The target was a type II toxin-antitoxin system VapC family toxin from Sphingomonas.

Target sequence: MRLLLDTHFLIWMVIDPGEIGRREKVLISRNDLVVSPVSIWELRNKWQKHGGNKSRRDLLDPSVALAYVIGTGLELAPLTGEDCAAALDTLMPHHDPFDEMLLIHAQRLGAKLLTRDTQLVDHPLAISA

Starting antibody Fv, with heavy (HC) and light (LC) chains each numbered sequentially: VH: EVQLQQSGAELVKPGASVKLSCKASGYTFTSLLMYWVKQRPGQGPEWIGEILPGLGLVKFNEKFKSKATLTVDKSSSTAYIQLSSLTSEDSAVYYCSSESESDPLAFLMAYWGQGTTLTVSS VL: DVVMTQTPKFLLVSAGDRVTITCKASQSVKNSLAWYQQKPGQSPKLLIYYASSRYTGVPDRFTGSGYGTDFTFTISAVQAEDLAVYFCQQAYSDPWTFGGGTKLEIK

Folding the sequences together gives this model.
Amino acid sequence: MRLLLDTHFLIWMVIDPGEIGRREKVLISRNDLVVSPVSIWELRNKWQKHGGNKSRRDLLDPSVALAYVIGTGLELAPLTGEDCAAALDTLMPHHDPFDEMLLIHAQRLGAKLLTRDTQLVDHPLAISA
Amino acid sequence: EVQLQQSGAELVKPGASVKLSCKASGYTFTSLLMYWVKQRPGQGPEWIGEILPGLGLVKFNEKFKSKATLTVDKSSSTAYIQLSSLTSEDSAVYYCSSESESDPLAFLMAYWGQGTTLTVSS
Amino acid sequence: DVVMTQTPKFLLVSAGDRVTITCKASQSVKNSLAWYQQKPGQSPKLLIYYASSRYTGVPDRFTGSGYGTDFTFTISAVQAEDLAVYFCQQAYSDPWTFGGGTKLEIK
Repeated sequence: MRLLLDTHFLIWMVIDPGEIGRREKVLISRNDLVVSPVSIWELRNKWQKHGGNKSRRDLLDPSVALAYVIGTGLELAPLTGEDCAAALDTLMPHHDPFDEMLLIHAQRLGAKLLTRDTQLVDHPLAISA
Repeated sequence: EVQLQQSGAELVKPGASVKLSCKASGYTFTSLLMYWVKQRPGQGPEWIGEILPGLGLVKFNEKFKSKATLTVDKSSSTAYIQLSSLTSEDSAVYYCSSESESDPLAFLMAYWGQGTTLTVSS
Repeated sequence: DVVMTQTPKFLLVSAGDRVTITCKASQSVKNSLAWYQQKPGQSPKLLIYYASSRYTGVPDRFTGSGYGTDFTFTISAVQAEDLAVYFCQQAYSDPWTFGGGTKLEIK
């Protein structure tokens, strides 16, 4: 199957790969990985607001993240205007616009969102190890 | 048939660095975790760390994090361990090991290379 | 780190004897425990995983049991080819850790 990475997994792959557990590594190794521009946009938002805060572990320069995706040959799937207007077949338990767009993108791609978010792991389009 | 062929014995001086290799065959190199293990004579093995070759994702035993570097060359199905700032404490046999395709969630050290003897001597 | 205390350190037995080796973990590792055989001059060989599951091709005389902190490895009738060092290894918590080994010799 195709796994769409949530933004934290992209951060960990770039700057803290030891955070990725063995079960998650196996899941990653058995499937095709996809990155959404939604994650690059989420990184941009956090970077612009908090880029000087060295204590934040969820910060990554979006240009560095993009270079990693290109340099490793990970698929960067385009986000379309149709995707941005689409509805989820199954609603989310809460309103996070980045998580919603990641799920919508996964829905169109026929992918599952790889996440640890306990509010998302029961969603039919989400998967955790 | 799964085979892990390791590089030959090394004799090195203190303070040097060394790079040991492990060539894999008989399975999909990029899809299974590879492990590195140190064993000194008369002692139990020590887990150094692991690498997922497809993406180069590593994790280390904290004891070895500043000593060891794990890399791969996917085109040759070869994993490497580089050991830096060598001392006599680094003299050991070094093994690569891969997990089994049949039950990867068991996280087994199922296949082992023959080992590479490293001797650090003045 | 989880400390694996393996006993005994050495066994001298006769062919056909029953051998029992124990491992104690310093904290629970549930069933995430493996047993290895290492013959002289060879790399380790996986015998038992998940505390009690025999790996492919391992003879029935090798058995394992236990859960949590206390584990037992048994050879029901020792053969001459079983001369080796035996190690337990926990796979529950990073870093993975091994017991100090049990050297088995046969009269």

All the structures and binding effects described here came from prediction rather than measurement.

The first design made three substitutions: L to E at HC position 32, E to W at HC position 50, and W to D at LC position 96. Following these, the antibody was predicted to bind far less tightly than the starting design, which remained our reference. HC E50 had formed salt bridges with the target's R22 and K25, LC W96 had rested against R22, and HC L32 had only grazed R30. The variant could not be placed reliably. Disturbing the surroundings of target R22 was a plausible cause, though no substitution could be blamed individually.

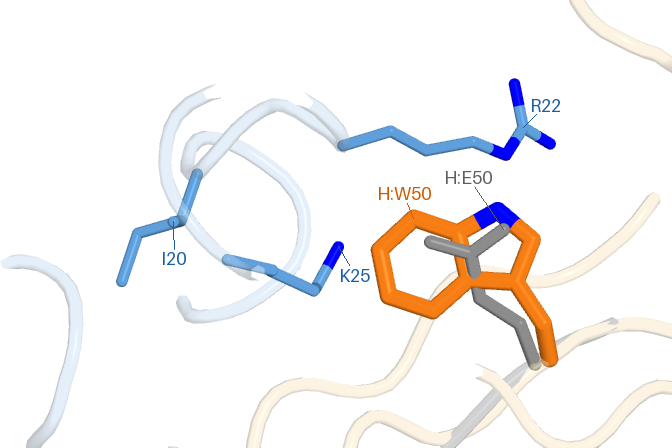
E to W at HC position 50, overlaid on the earlier pose near target I20, R22 and K25, with the old side chain gray, the new one orange and target residues blue. In every panel, a dashed line is a polar contact in that particular model; the description keeps to bonds found in a majority of the models.

G to R at HC position 54, in CDR-H2, yielded a tighter predicted binder. The glycine had made no lasting contact. The arginine hydrogen-bonded to the target backbone at I28, S29 and N31 and lay against S29 and L33, while HC L55 picked up target M13. A long side chain apparently reached surface that glycine left unused. This became the reference.

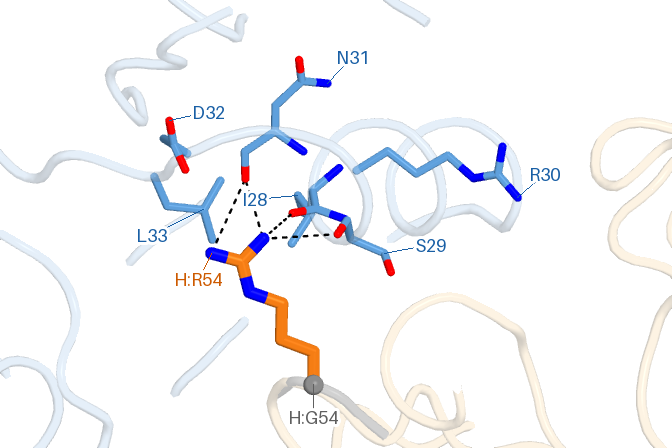
G to R at HC position 54, beside target I28 through L33.

Next came E to R at HC position 50, which the model suggested left affinity far lower than before. No dependable pose emerged. A positive charge had replaced the acid paired with target R22 and K25, so repulsion was a natural inference. We kept the reference.

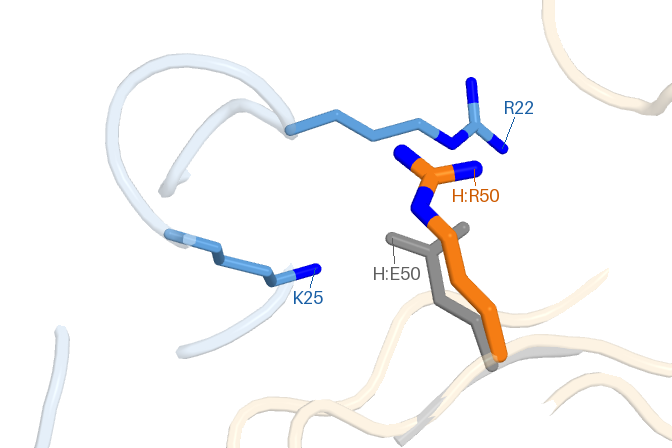
E to R at HC position 50, overlaid on the earlier pose with target R22 and K25.

With R to M at HC position 54, the antibody was expected to bind more tightly. Methionine gave up arginine's hydrogen bonds but nestled against target I28, S29 and L33. So a positive charge seemed dispensable here, and a long, greasy side chain could also serve. Methionine was carried forward.

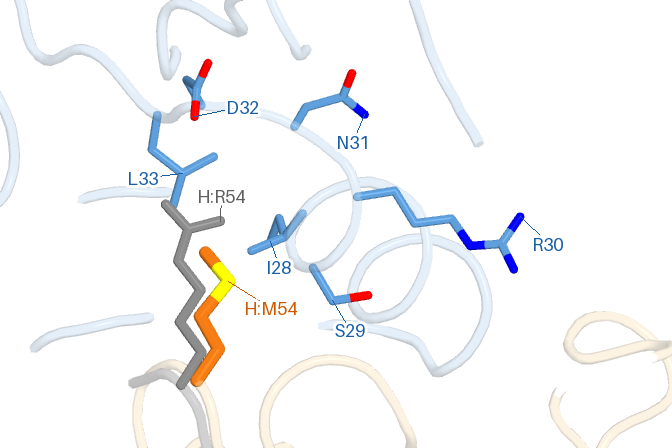
R to M at HC position 54, beside target I28 through L33.

Three HC substitutions, S to E at position 31, E to Q at position 101, and P to D at position 104, yielded a much looser predicted binder. HC E31 kept serine's backbone hydrogen bond with target S29, and HC Q101 brushed R30, where the glutamate had had no stable contact. But HC D104 lost proline's contact with R30, HC L105 left target V26, and HC V58 lost its backbone bond with G18. These losses may have added up. The reference stood.

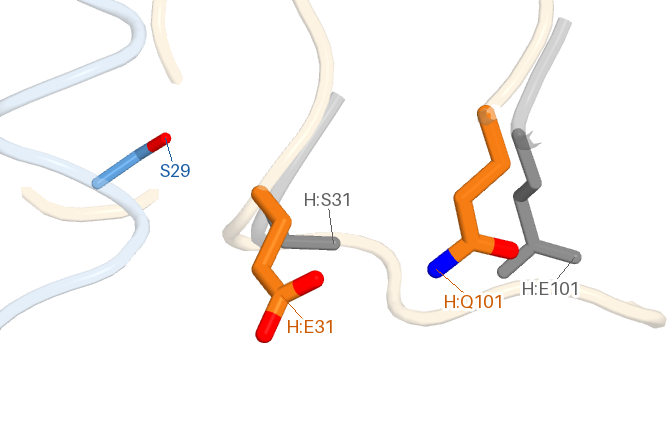
S to E at HC position 31 and E to Q at HC position 101, with target S29.

We then had L to A at HC position 52 with M to K at HC position 54, and the modelled affinity rose. Alanine retained target K25 but released S29. Lysine touched S29 and restored hydrogen bonds to the backbone of I28 and N31. HC E50 settled against target K25 and HC L55 reached L74, although HC S31 and HC V58 lacked their backbone bonds and HC F107 left V26. The contacts did not clearly explain the gain, and the pair entered the reference together.

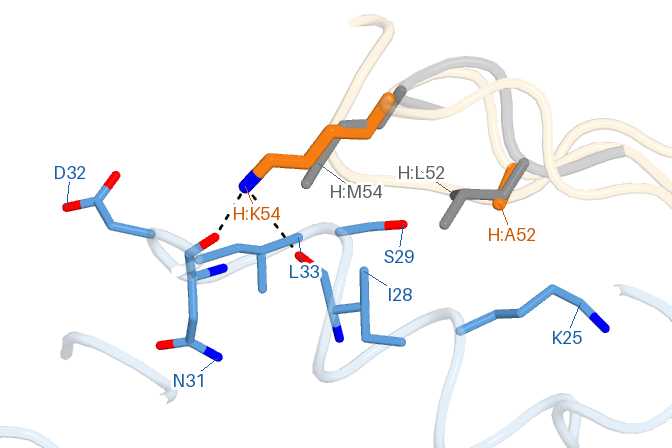
M to K at HC position 54 and L to A at HC position 52, with target K25, I28, S29 and L33 among the residues drawn.

Following S to E at HC position 31, P to D at HC position 104, and L to P at HC position 105, binding was predicted to tighten. HC E31 lay against target R30, which serine had only skimmed, and made a backbone hydrogen bond with it, as did HC S102. HC D104 traded proline's contacts with V26 and R30 for a salt bridge with R23. HC P105 kept leucine's contact with V26 and added a backbone bond with R23.

Notice that two of these substitutions had appeared in a design that fared badly. Proline may have shaped CDR-H3 favorably, but the background also differed and HC E101 was retained. All three joined the reference.

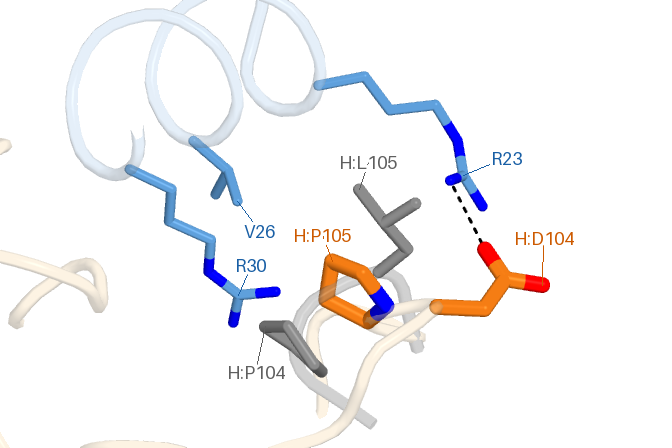
L to P at HC position 105 and P to D at HC position 104, with target R23, V26 and R30.

K to G at HC position 54 yielded a far looser binder in the prediction, with no trustworthy placement. Glycine could not supply lysine's hydrogen bonds to target I28 and N31 or its packing on S29. The starting design had managed with glycine, so the antibody had perhaps come to lean more on this position. Lysine stayed.

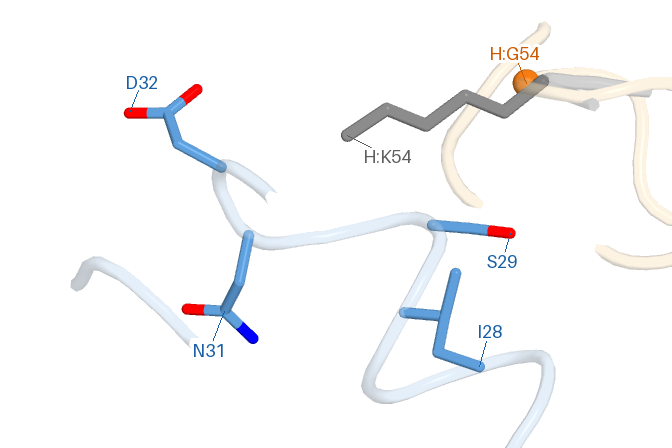
K to G at HC position 54, with target I28, S29, N31 and D32.

The model suggested that E to D at HC position 31, with K to Q at HC position 59, lowered affinity. The shorter acid kept the backbone bond with target R30 but no longer lay against it. Glutamine exchanged lysine's contact with G18 for a hydrogen bond to K25. HC E99 gained a salt bridge with R30, but HC D104 lost its own with R23, and HC P105 slipped off V26. The losses seemingly outweighed the gains, and neither substitution was kept.

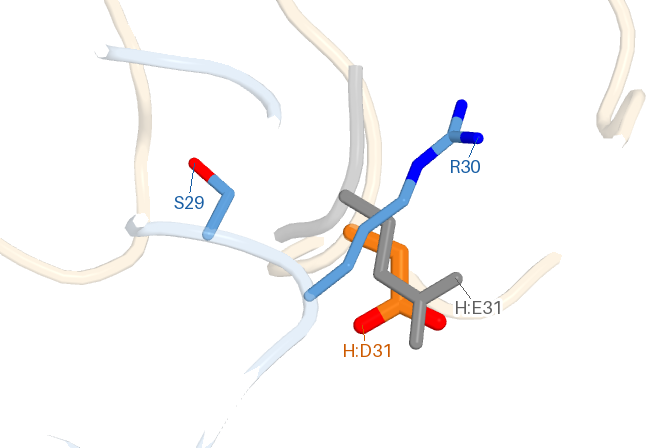
E to D at HC position 31, with target S29 and R30.

After K to P at HC position 54 and W to F at LC position 96, the antibody was expected to bind far less tightly. Its position on the target became uncertain. Proline could not reach out and donate lysine's hydrogen bonds, and phenylalanine offered target R22 a smaller aromatic face. Either could have mattered, and the reference held.

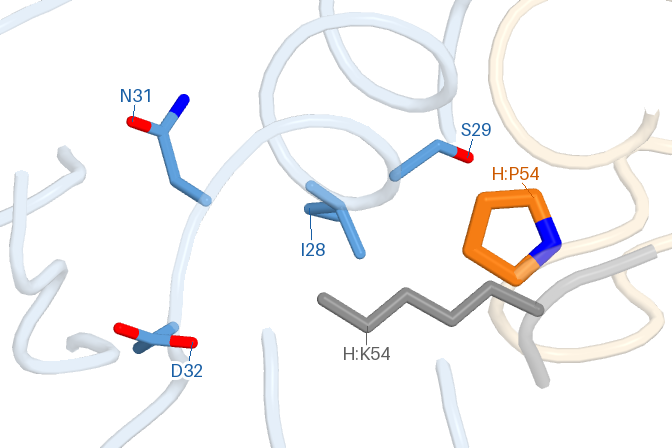
K to P at HC position 54, overlaid on the earlier pose with target I28, S29, N31 and D32.

L to D at HC position 57, with F to M at HC position 107, yielded a much weaker predicted binder. Again no convincing pose appeared. The leucine had covered target M13, P17 and K25, and the phenylalanine had spanned R22, R23 and V26. A charge beside nonpolar M13 and P17 was probably costly, as losing the ring may have been. Both substitutions were dropped.

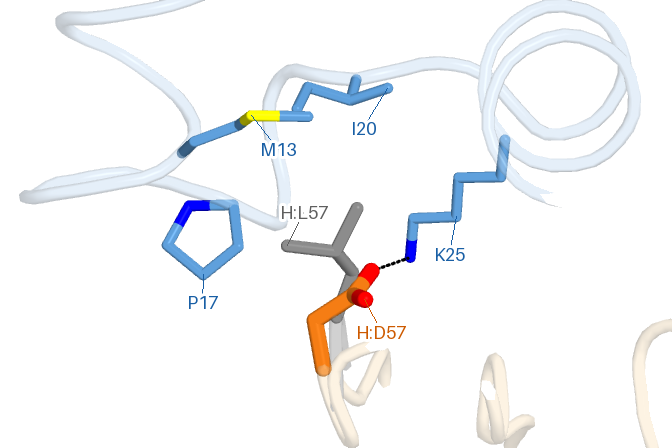
L to D at HC position 57, with target M13, P17, I20 and K25.

The next design combined L to D at HC position 33, Y to L at HC position 35, and L to V at HC position 55, and computed affinity fell sharply. Aspartate replaced leucine's packing on target R22 and K25 with a salt bridge to K25. HC L35 lost tyrosine's faint touch on R22, and HC V55 kept M13 but fell short of L74. HC E50 also stopped packing against R22, and HC K54 lost its bond to I28. The new salt bridge apparently could not compensate, so the reference was unchanged.

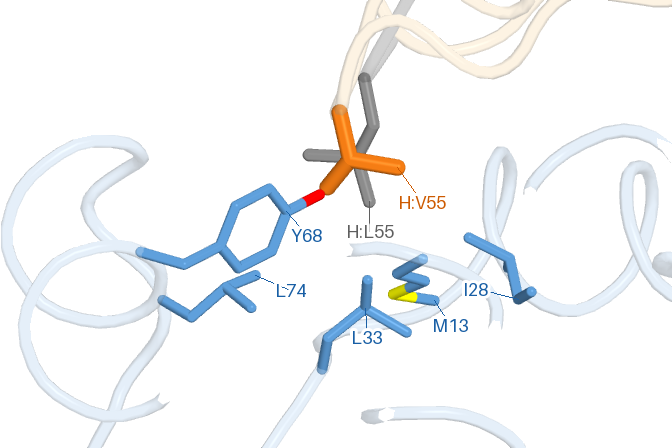
L to V at HC position 55, with target M13, I28, L33, Y68 and L74.

Following D to W at LC position 94, in CDR-L3, binding was predicted to be far weaker. The aspartate had formed a salt bridge with target R22, and the variant had no well-defined pose. Lost charge pairing, added bulk, or both could have been responsible. We retained aspartate.

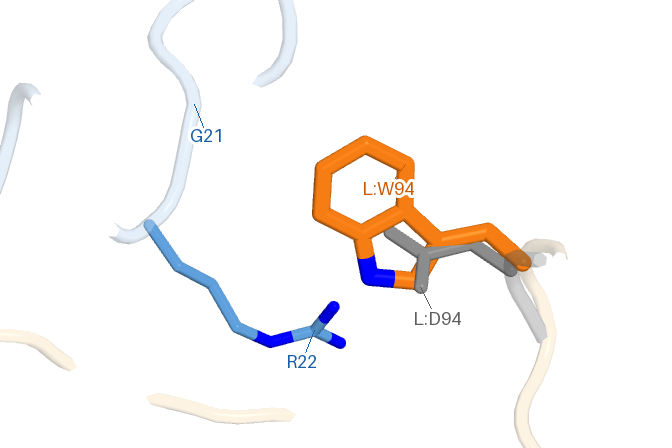
D to W at LC position 94, overlaid on the earlier pose with target G21 and R22.

K to R at HC position 54, with L to F at HC position 55, yielded a tighter modelled binder. Arginine kept lysine's contacts and added a hydrogen bond to the backbone of target S29. Phenylalanine extended leucine's coverage of M13 and L74 to I28 and L33, plausibly filling that hydrophobic patch better. The pair shared the credit and became the reference.

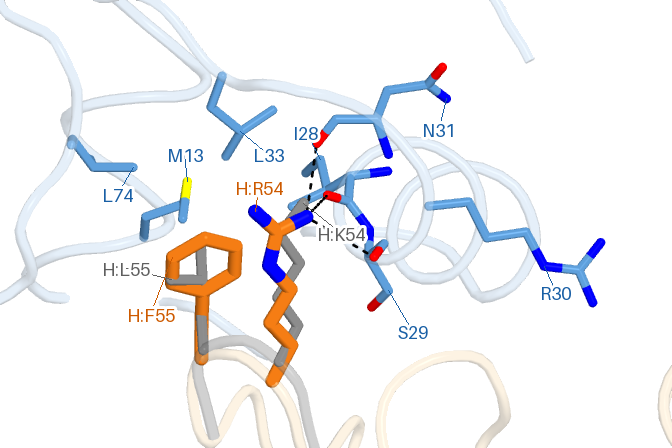
L to F at HC position 55 and K to R at HC position 54, with target M13, I28 through N31, L33 and L74.

The model suggested that K to T at HC position 59, D to Y at HC position 104, and F to V at HC position 107 left affinity lower than before. Threonine swapped target G18 for a hydrogen bond to K25. Tyrosine lay against V26 and R30 but forfeited the R23 salt bridge, and valine kept R22 and R23 but missed V26. LC Y50 gained a hydrogen bond to R23, while HC E31 and HC L33 lost packing on R30 and R22, respectively. The exchange was apparently a poor one, and the reference remained.

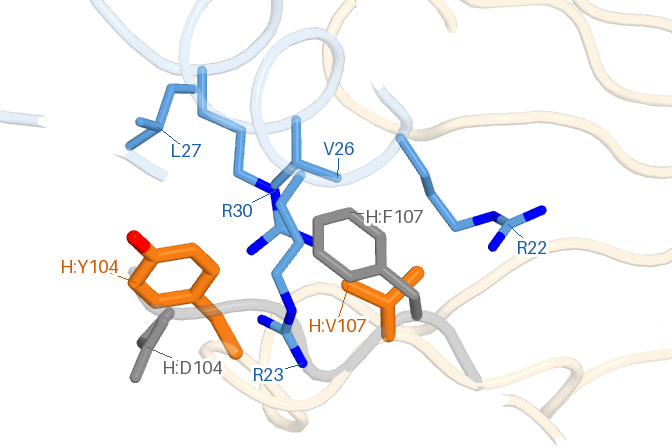
F to V at HC position 107 and D to Y at HC position 104, with the old binder overlaid on the new pose near target R22, R23, V26, L27 and R30.

That reference was the best design overall, with a confidently modelled interface and far better predicted binding than the start. It differed by HC E31, A52, R54, F55, D104 and P105.

Final sequence: VH: EVQLQQSGAELVKPGASVKLSCKASGYTFTELLMYWVKQRPGQGPEWIGEIAPRFGLVKFNEKFKSKATLTVDKSSSTAYIQLSSLTSEDSAVYYCSSESESDDPAFLMAYWGQGTTLTVSS VL: DVVMTQTPKFLLVSAGDRVTITCKASQSVKNSLAWYQQKPGQSPKLLIYYASSRYTGVPDRFTGSGYGTDFTFTISAVQAEDLAVYFCQQAYSDPWTFGGGTKLEIK

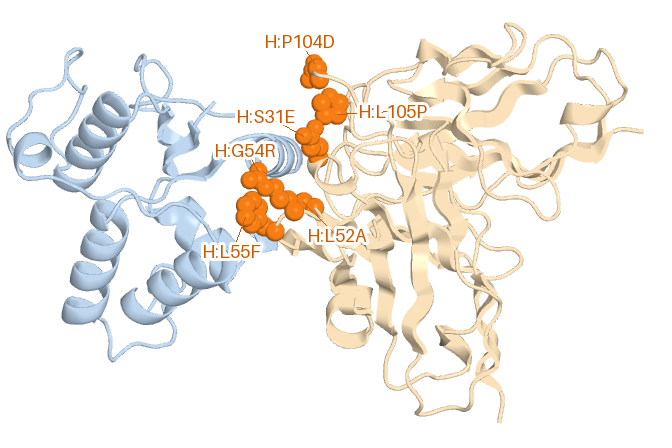
The final complex, with the target pale blue, the binder pale orange and side chains that differ from the start as orange spheres.

So what did this target want? The predictions favored acids facing its basic helical surface: HC E50 for R22 and K25, LC D94 for R22, and, less certainly, HC D104 for R23 and HC E31 beside R30. They favored a long side chain at HC position 54, able to pack or donate hydrogen bonds around target I28 to L33. The preferred designs also had hydrophobic cover from HC F55 and HC L57 around target M13, and from HC L33, HC F107 and LC W96 around R22, with HC A52 against K25 and HC P105 against V26.

The predictions argued against replacing the acids at HC position 50 or LC position 94, and against glycine at HC position 54. Proline there, and shrinking or charging the residues that provided hydrophobic cover, also looked unfavorable, though those lessons came only from combined substitutions.